A minibinder against a putative N-acetyltransferase from Actinoplanes

The surface this binder covers on the putative N-acetyltransferase from Actinoplanes runs along a helix rich in alanine and valine, with loops and strands beside it supplying charged and aromatic side chains. The binder, a helical protein of 66 residues, meets it mainly with its first two helices and the loop after them. All structures and binding effects here are computed, and only experiments could confirm them.

Target sequence: MGVGGERIGTQTVVRPARVGDLDAVAGVHVAARNGVLRDVQSAAQLAARAVVVRGAYVPAILGDPGRELLVAEHDGEVVGMALIGPPHDPAADVTRIGELWQIQVRPDHQGRGVGQALHRVCADSWRRRGLRTAHAEVWEANAGARRFYDRLGYRFDRRTRPAYGDTWFARLVRDVPW

Starting binder: MSEERYKYFKKIVKRFVKQLKKIIKEKGEDKKEEILEQFLNILFKDGFLPYSDREKFLKLIKKYLN

Structure prediction before any mutation:
């Protein structure tokens, strides 16, 4: 039973990034990583990270051949980003394997399906390219990211590399269904 | 490394050196190697760029930094 007018719902839209999005992309990345790293990095380390991300990495990100940057908009704001490209592993078959290099959601928009919407578009791109397998990496101490990947059907493929201190990054793999 | 990828690489290197020089000027020349290692780890350990490119990136940084 309704009473008078109601607010028309807002939507999350995933699309290719444009140059005008890059300041917001950097903001999303910095904010999301600070949320993950604040307990293991000092304020000075986090500030240095923000300098590198805002000043060097993100401004050049659209010029990277072979990688594709997506943004998620909600209410006209960029609240998420994903970067896909060829695998980290130089031995991996680039004709069959793609990689999710980055997926970040602004902390105040986490837990609302933004990451899943971003990933769905990544998977569509992999499928269009004929890729059958996706790789990702996750820091073992990032419980939120591990739950996210678990829900999306990623599994640990027993490959690791050193992360921070005596922790590791785990390589994850998933099928790209037809 | 293809010519197209090398041009991209140099663009990031130039931006990286610009930020590095600002921080070195602020913190002191004696902190240069510490800051450089910290910045490299941000780019390569955290998966922004292929970790197999780290040494090539470092060689370019040293060229532009000096």
């Amino acid at each position: 039973m309704g009473v008078g007018g109601e607010r028309i719902g807002t939507q999350t839209v995933v699309r290719p990034a444009r140059v005008g999005d890059l300041d917001a992309v950097a903001g999303v990345h910095v904010a999301a990583r600070n949320g993950v790293l604040r307990d293991v990095q000092s304020a000075a380390q986090l500030a240095a990270r923000a300098v590198v991300v805002r000043g060097a990495y993100v401004p050049a990100i659209l010029g990277d051949p072979g990688r594709e940057l997506l943004v998620a908009e909600h209410d006209g704001e960029v609240v998420g980003m994903a970067l896909i490209g060829p695998p980290h592993d130089p031995a991996a078959d680039v004709t069959r394997i793609g990689e999710l290099w980055q997926i970040q959601v602004r902390p105040d928009h986490q837990g609302r399906g933004v990451g899943q919407a971003l990933h769905r578009v990544c998977a569509d791109s992999w499928r269009r390219r004929g890729l059958r397998t996706a790789h990702a990496e996750v820091w073992e101490a990032n419980a939120g990211a591990r739950r996210f990947y678990d829900r999306l059907g990623y599994r640990f493929d027993r490959r690791t590399r050193p992360a921070y201190g005596d922790t590791w990054f785990a390589r994850l793999v998933r099928d790209v269904p037809w | 490394m293809s010519e197209e990828r090398y041009k991209y690489f140099k663009k990031i290197v130039k931006r990286f050196v610009k930020q590095l020089k600002k921080i070195i000027k602020e913190k002191g020349e004696d902190k240069k190697e510490e800051i450089l290692e910290q910045f490299l780890n941000i780019l390569f350990k955290d998966g922004f760029l292929p970790y197999s490119d780290r040494e090539k990136f470092l060689k370019l940084i040293k060229k532009y930094l000096n």

Each mutant is built on the reference, the best design so far, and compared with it. Substitutions are always in the binder, and the residues they contact are the target's.

We begin with L43I, in the second helix, where Leu43 rests against the target's Val52 and Tyr57. The substitution is predicted to diminish binding. Isoleucine only grazes Val52 and leaves Tyr57, perhaps because branching close to the backbone changes its reach.

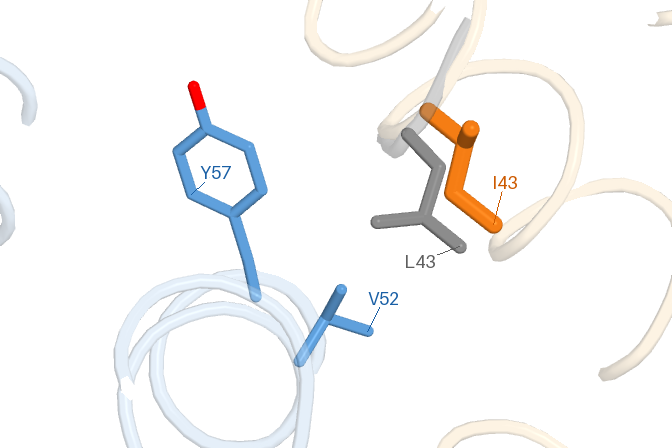
L43I beside Val52 and Tyr57, with the old side chain gray, the new one orange and target residues blue. The close-ups each come from a single predicted structure, whose polar contacts are dashed; the discussion ignores those that don't recur across predictions.

R15F replaces a first-helix arginine that lies across Ala56 and Pro59. Predicted binding diminishes. The phenylalanine settles on Gly55 and Val58 instead, and the binder's Tyr8 and Gln19 each lose a contact, suggesting that a rigid ring fits this spot poorly.

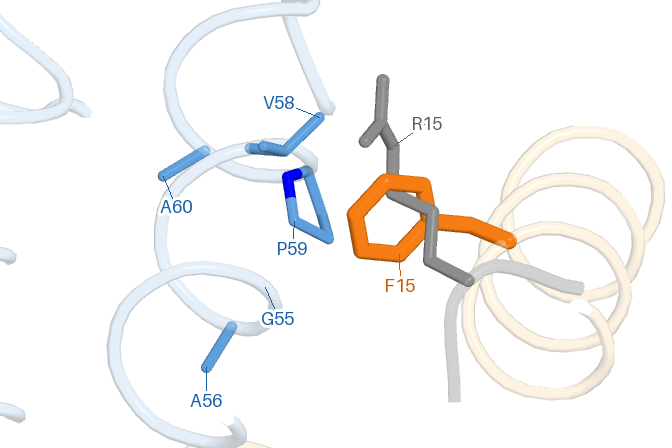
R15F with target Gly55, Ala56, Val58 and Pro59.

Further toward the start of that helix, Y8R removes a ring that covers Ala60, Gly63, Asp64 and Pro65. This is expected to diminish binding. Arg8 touches Pro65 and forms a salt bridge with Asp64, but the binder's Arg5 loses its own bridge to that aspartate. The mutant seems to give up ring packing merely to exchange one ion pair for another.

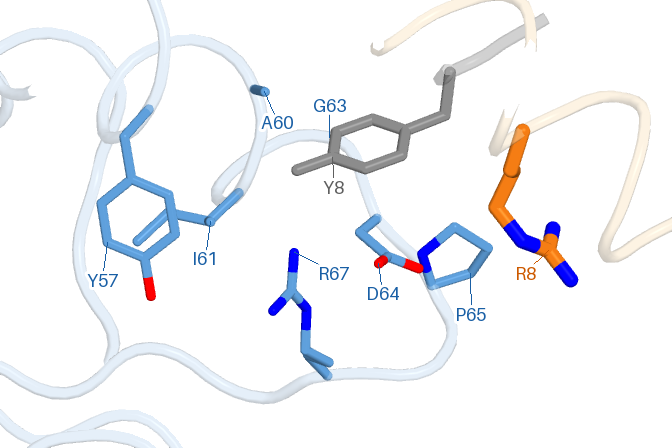
Y8R near target Ala60, Asp64 and Pro65.

R5E/D46A alters two charged residues. Arg5 pairs with Asp64, while Asp46, in the binder's loop, bridges to Arg33 and Arg49 and hydrogen-bonds to Tyr164. Together the substitutions are predicted to diminish binding sharply. No reliable pose emerges, so lost charge complementarity is only a plausible cause, and neither change can be singled out.

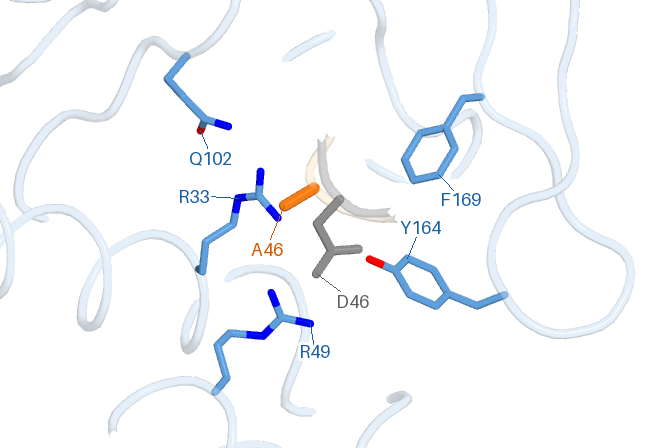
D46A, laid onto the reference pose, with target Arg33, Arg49 and Tyr164.

F48N changes a loop phenylalanine nestled among His29, Val53, Tyr57 and Gln102. The model predicts diminished binding. Asparagine stays against Tyr57 and hydrogen-bonds to Arg33 and Gln102, but loses His29 and Val53. The new polar bonds probably cannot repay the lost nonpolar packing.

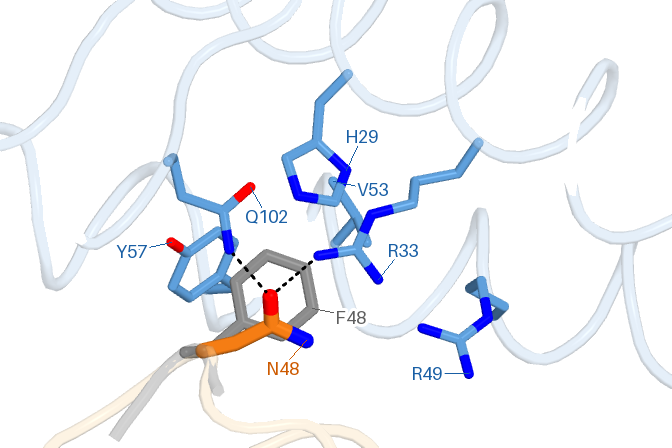
F48N among target His29, Arg33, Val53, Tyr57 and Gln102.

L43P/L49R takes Leu43 off Val52 and Tyr57 and replaces Leu49, which only brushes Arg67, His88 and Trp101. The pair is predicted to diminish binding. In a shifted pose, proline hardly reaches the target, and the binder's new arginine lies on Trp101 but close to Arg161. A strained helix, charge repulsion or both could be responsible.

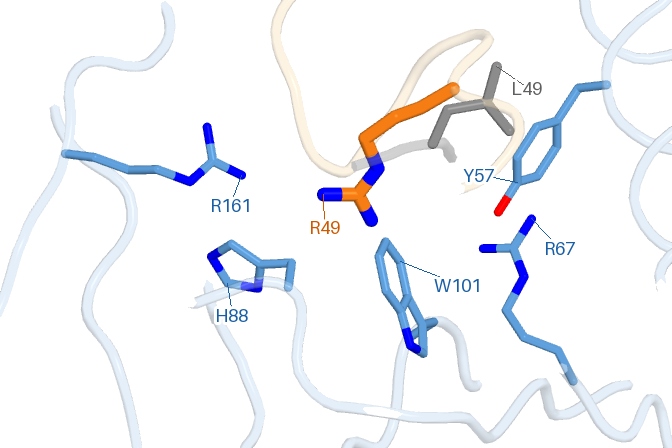
L49R near target Trp101 and Arg161.

R15Y/D46N puts a ring where Arg15 meets Ala56 and Pro59, and neutralizes the aspartate between Arg33 and Arg49. Computed binding is greatly diminished, with no trustworthy pose to inspect. Asparagine keeps roughly the shape of aspartate without its charge, which may matter, though the tyrosine could also contribute.

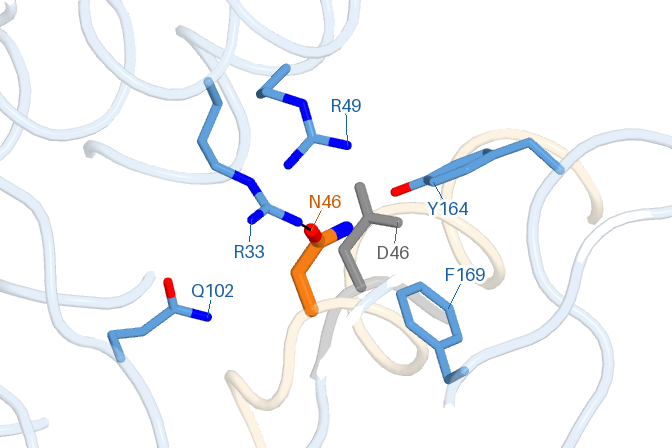
D46N with target Arg33, Arg49 and Tyr164.

D46Y changes that arginine-bound aspartate alone. It is predicted to diminish binding severely. Tyrosine lies against Tyr164 and Phe169, but both salt bridges and the hydrogen bond are gone. In this pose, aromatic contact appears to be a poor replacement for pairing with the arginines.

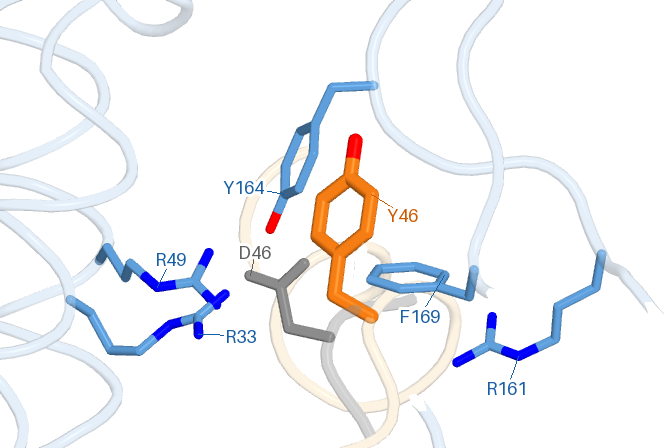
D46Y with target Arg33, Arg49, Tyr164 and Phe169.

R15L/L43V shortens both the side chain on Ala56 and Pro59 and the one on Val52 and Tyr57. Predicted binding is essentially unchanged, and the mutant is not kept. Leu15 holds the arginine's contacts and adds Ala60, while Val43 has no lasting contact. A gain may be offsetting a loss, but the pairing leaves that open.

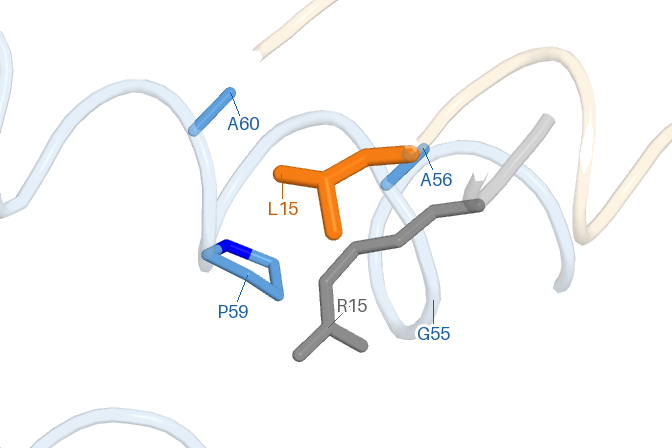
R15L over target Ala56, Pro59 and Ala60.

F48M returns to the ring among His29, Val53, Tyr57 and Gln102. Methionine is predicted to boost binding, and this mutant becomes the reference. The pose shifts, leaving Met48 on Tyr57 alone, while the binder's Arg5 gives up Asp64 for a hydrogen bond to the backbone of Pro87. The sparser contacts at position 48 do not explain the gain, but a flexible nonpolar side chain may let the whole binder seat better.

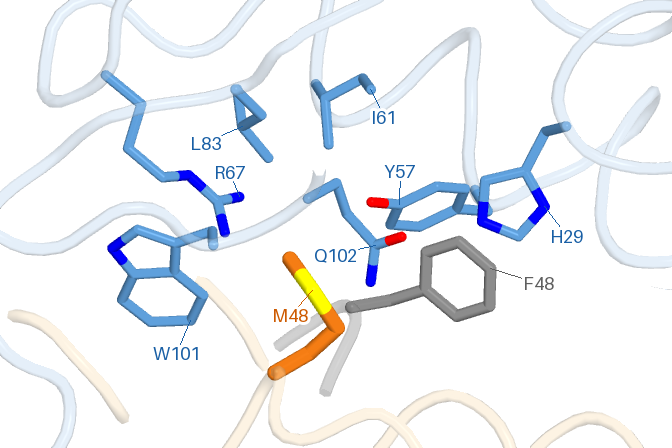
F48M near target His29, Tyr57 and Gln102.

F16N/D46W replaces the first helix's Phe16, now on Tyr57 and Ala60, and Asp46, still paired with Arg33 and Arg49. The prediction shows little change in binding, so the reference stands. The binder adopts a different pose, with Asn16 hydrogen-bonded to the backbone of Gly55 and Trp46 against His29, Arg49, Val53 and Tyr57. Broad packing in another arrangement can apparently make up for the salt bridges.

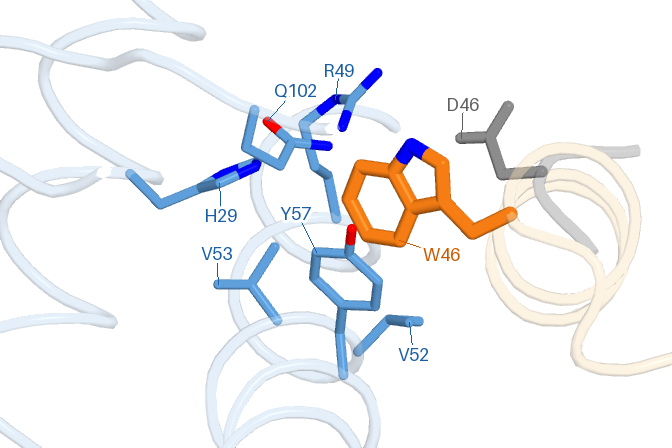
D46W near target His29, Arg49, Val53 and Tyr57, with the old binder laid onto the new pose.

Y8F removes the hydroxyl from Tyr8, which in the reference only skims Asp64, Gly66 and Arg67. A boost in binding is predicted, and the substitution is carried forward. The pose shifts again, with Phe8 tucked against Ala60, Ile61, Asp64, Arg67 and Trp101, and the binder's Glu4 bridging to Arg67. Without a hydroxyl to bury, the ring can probably enter this partly nonpolar site more easily.

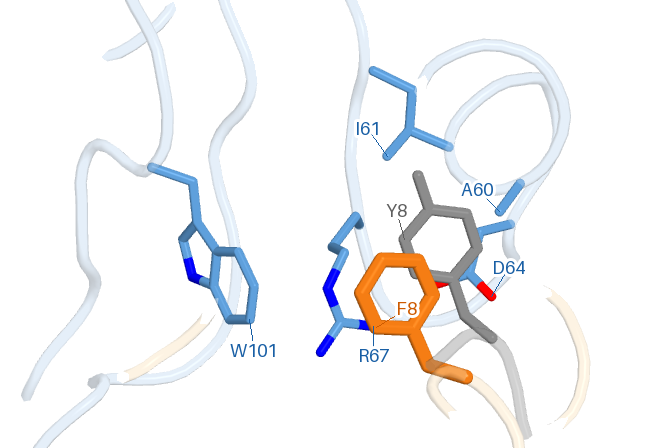
Y8F with target Ala60, Ile61, Arg67 and Trp101, the old binder laid onto the new pose.

R5M/F44Q changes Arg5, which bonds to the Pro87 backbone despite sitting near Arg67, and Phe44, which scarcely meets Arg161. Binding is predicted to diminish greatly, and no dependable pose is found. The lost hydrogen bond might matter, or Phe44 might support the binder's own fold.

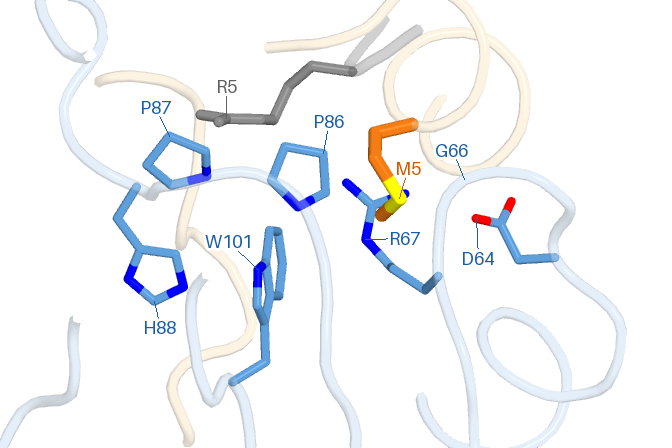
R5M, laid onto the reference pose, near target Arg67 and Pro87.

E4A/K45G trims Glu4, the partner of Arg67, and Lys45, which lies on Tyr164 and bonds through its backbone to Arg161. This mutant also has much diminished predicted binding. Gly45 keeps the backbone bond, but the Tyr164 packing and the Arg67 bridge disappear, as does a bridge from the binder's Lys11 to Asp64. Both ends of the interface seem to loosen.

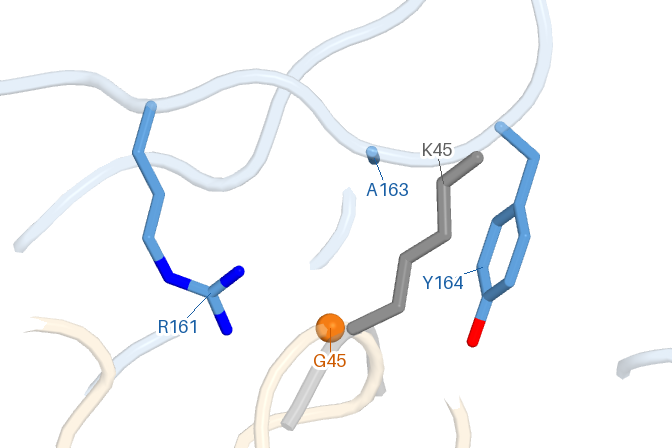
K45G beside target Arg161 and Tyr164.

F16L/I23D alters Phe16, now against Val51, Val52 and Ala56, and Ile23, which has no persistent target contact. The combination is predicted to boost binding and becomes the reference. Leu16 touches only Val52 and Asp23 stays clear of the target, while the binder's Arg5 gains Trp101 and its Gln19 gains Val51. A smaller side chain may let the helices settle together, though the credit cannot be divided.

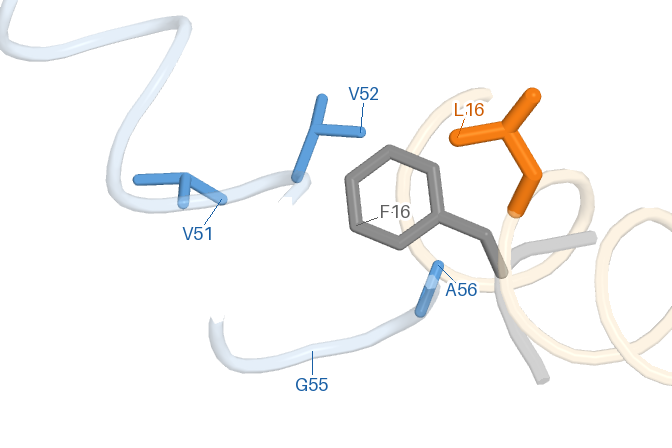
F16L against target Val51, Val52 and Ala56.

I12A shrinks a first-helix residue that rests on Ala60. The predicted result is strongly diminished binding. Alanine still touches Ala60, but the binder's Glu4 loses Gly66 and its bridge to Arg67. Isoleucine's bulk may hold the helix in position, a role that its modest target contact would not reveal.

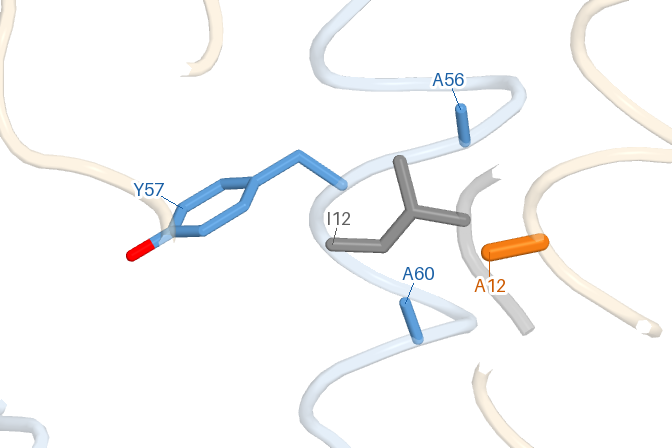
I12A near target Ala56, Tyr57 and Ala60.

K45G/Y51E removes the lysine on Tyr164 and replaces Tyr51, which lies on Arg161 and Pro162 from the third helix. These substitutions are predicted to diminish binding. Gly45 loses the backbone bond to Arg161, and Glu51 barely reaches that arginine. Packing seems to be surrendered without a salt bridge in return.

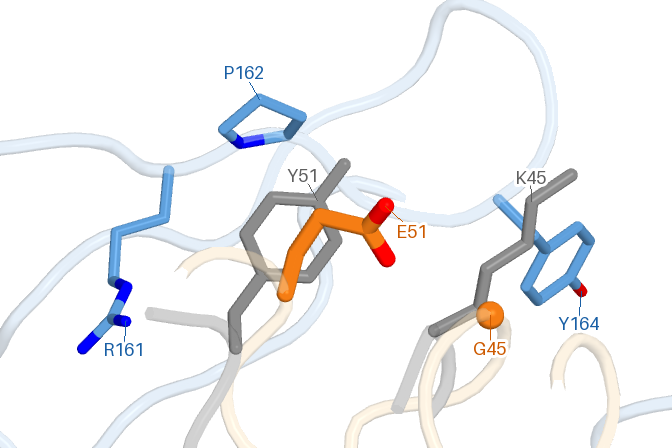
K45G/Y51E with target Arg161, Pro162 and Tyr164.

The best design overall carries Y8F/F16L/I23D/F48M. It is predicted to bind far better than the starting binder, and its interface is modelled with confidence.

Final binder: MSEERYKFFKKIVKRLVKQLKKDIKEKGEDKKEEILEQFLNILFKDGMLPYSDREKFLKLIKKYLN

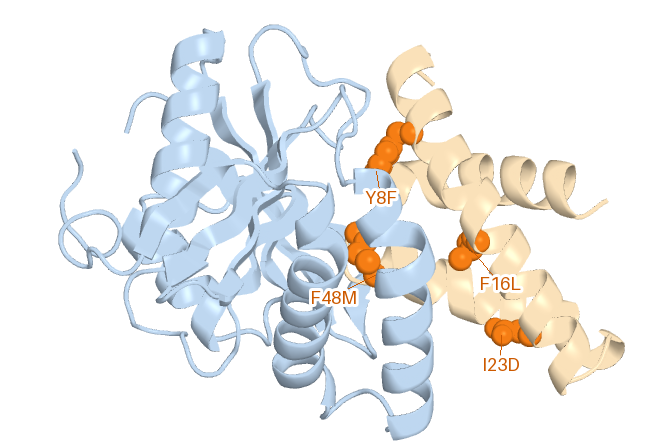
The final complex, with the target pale blue, the binder pale orange and side chains that differ from the start as orange spheres.

For this target, the predictions favor well-fitted nonpolar side chains flanked by charge pairs. On the binder, that means phenylalanine at 8 between the target's Ile61 and Trp101, isoleucine at 12 over Ala60, leucine at 43 on Val52, and methionine at 48 against His29, Val53 and Tyr57. Aspartate at 46 suits the target's Arg33 and Arg49, and tryptophan matched it only in a different pose alongside another substitution. Leu16 with Asp23 is favored as a pair, and Glu4, Arg5, Lys45 and Tyr51 look worth keeping, though each was changed only in combination. The predictions argue against an aromatic ring at 15, arginine at 8, alanine at 12, isoleucine at 43, tyrosine at 46 and a small polar side chain at 48.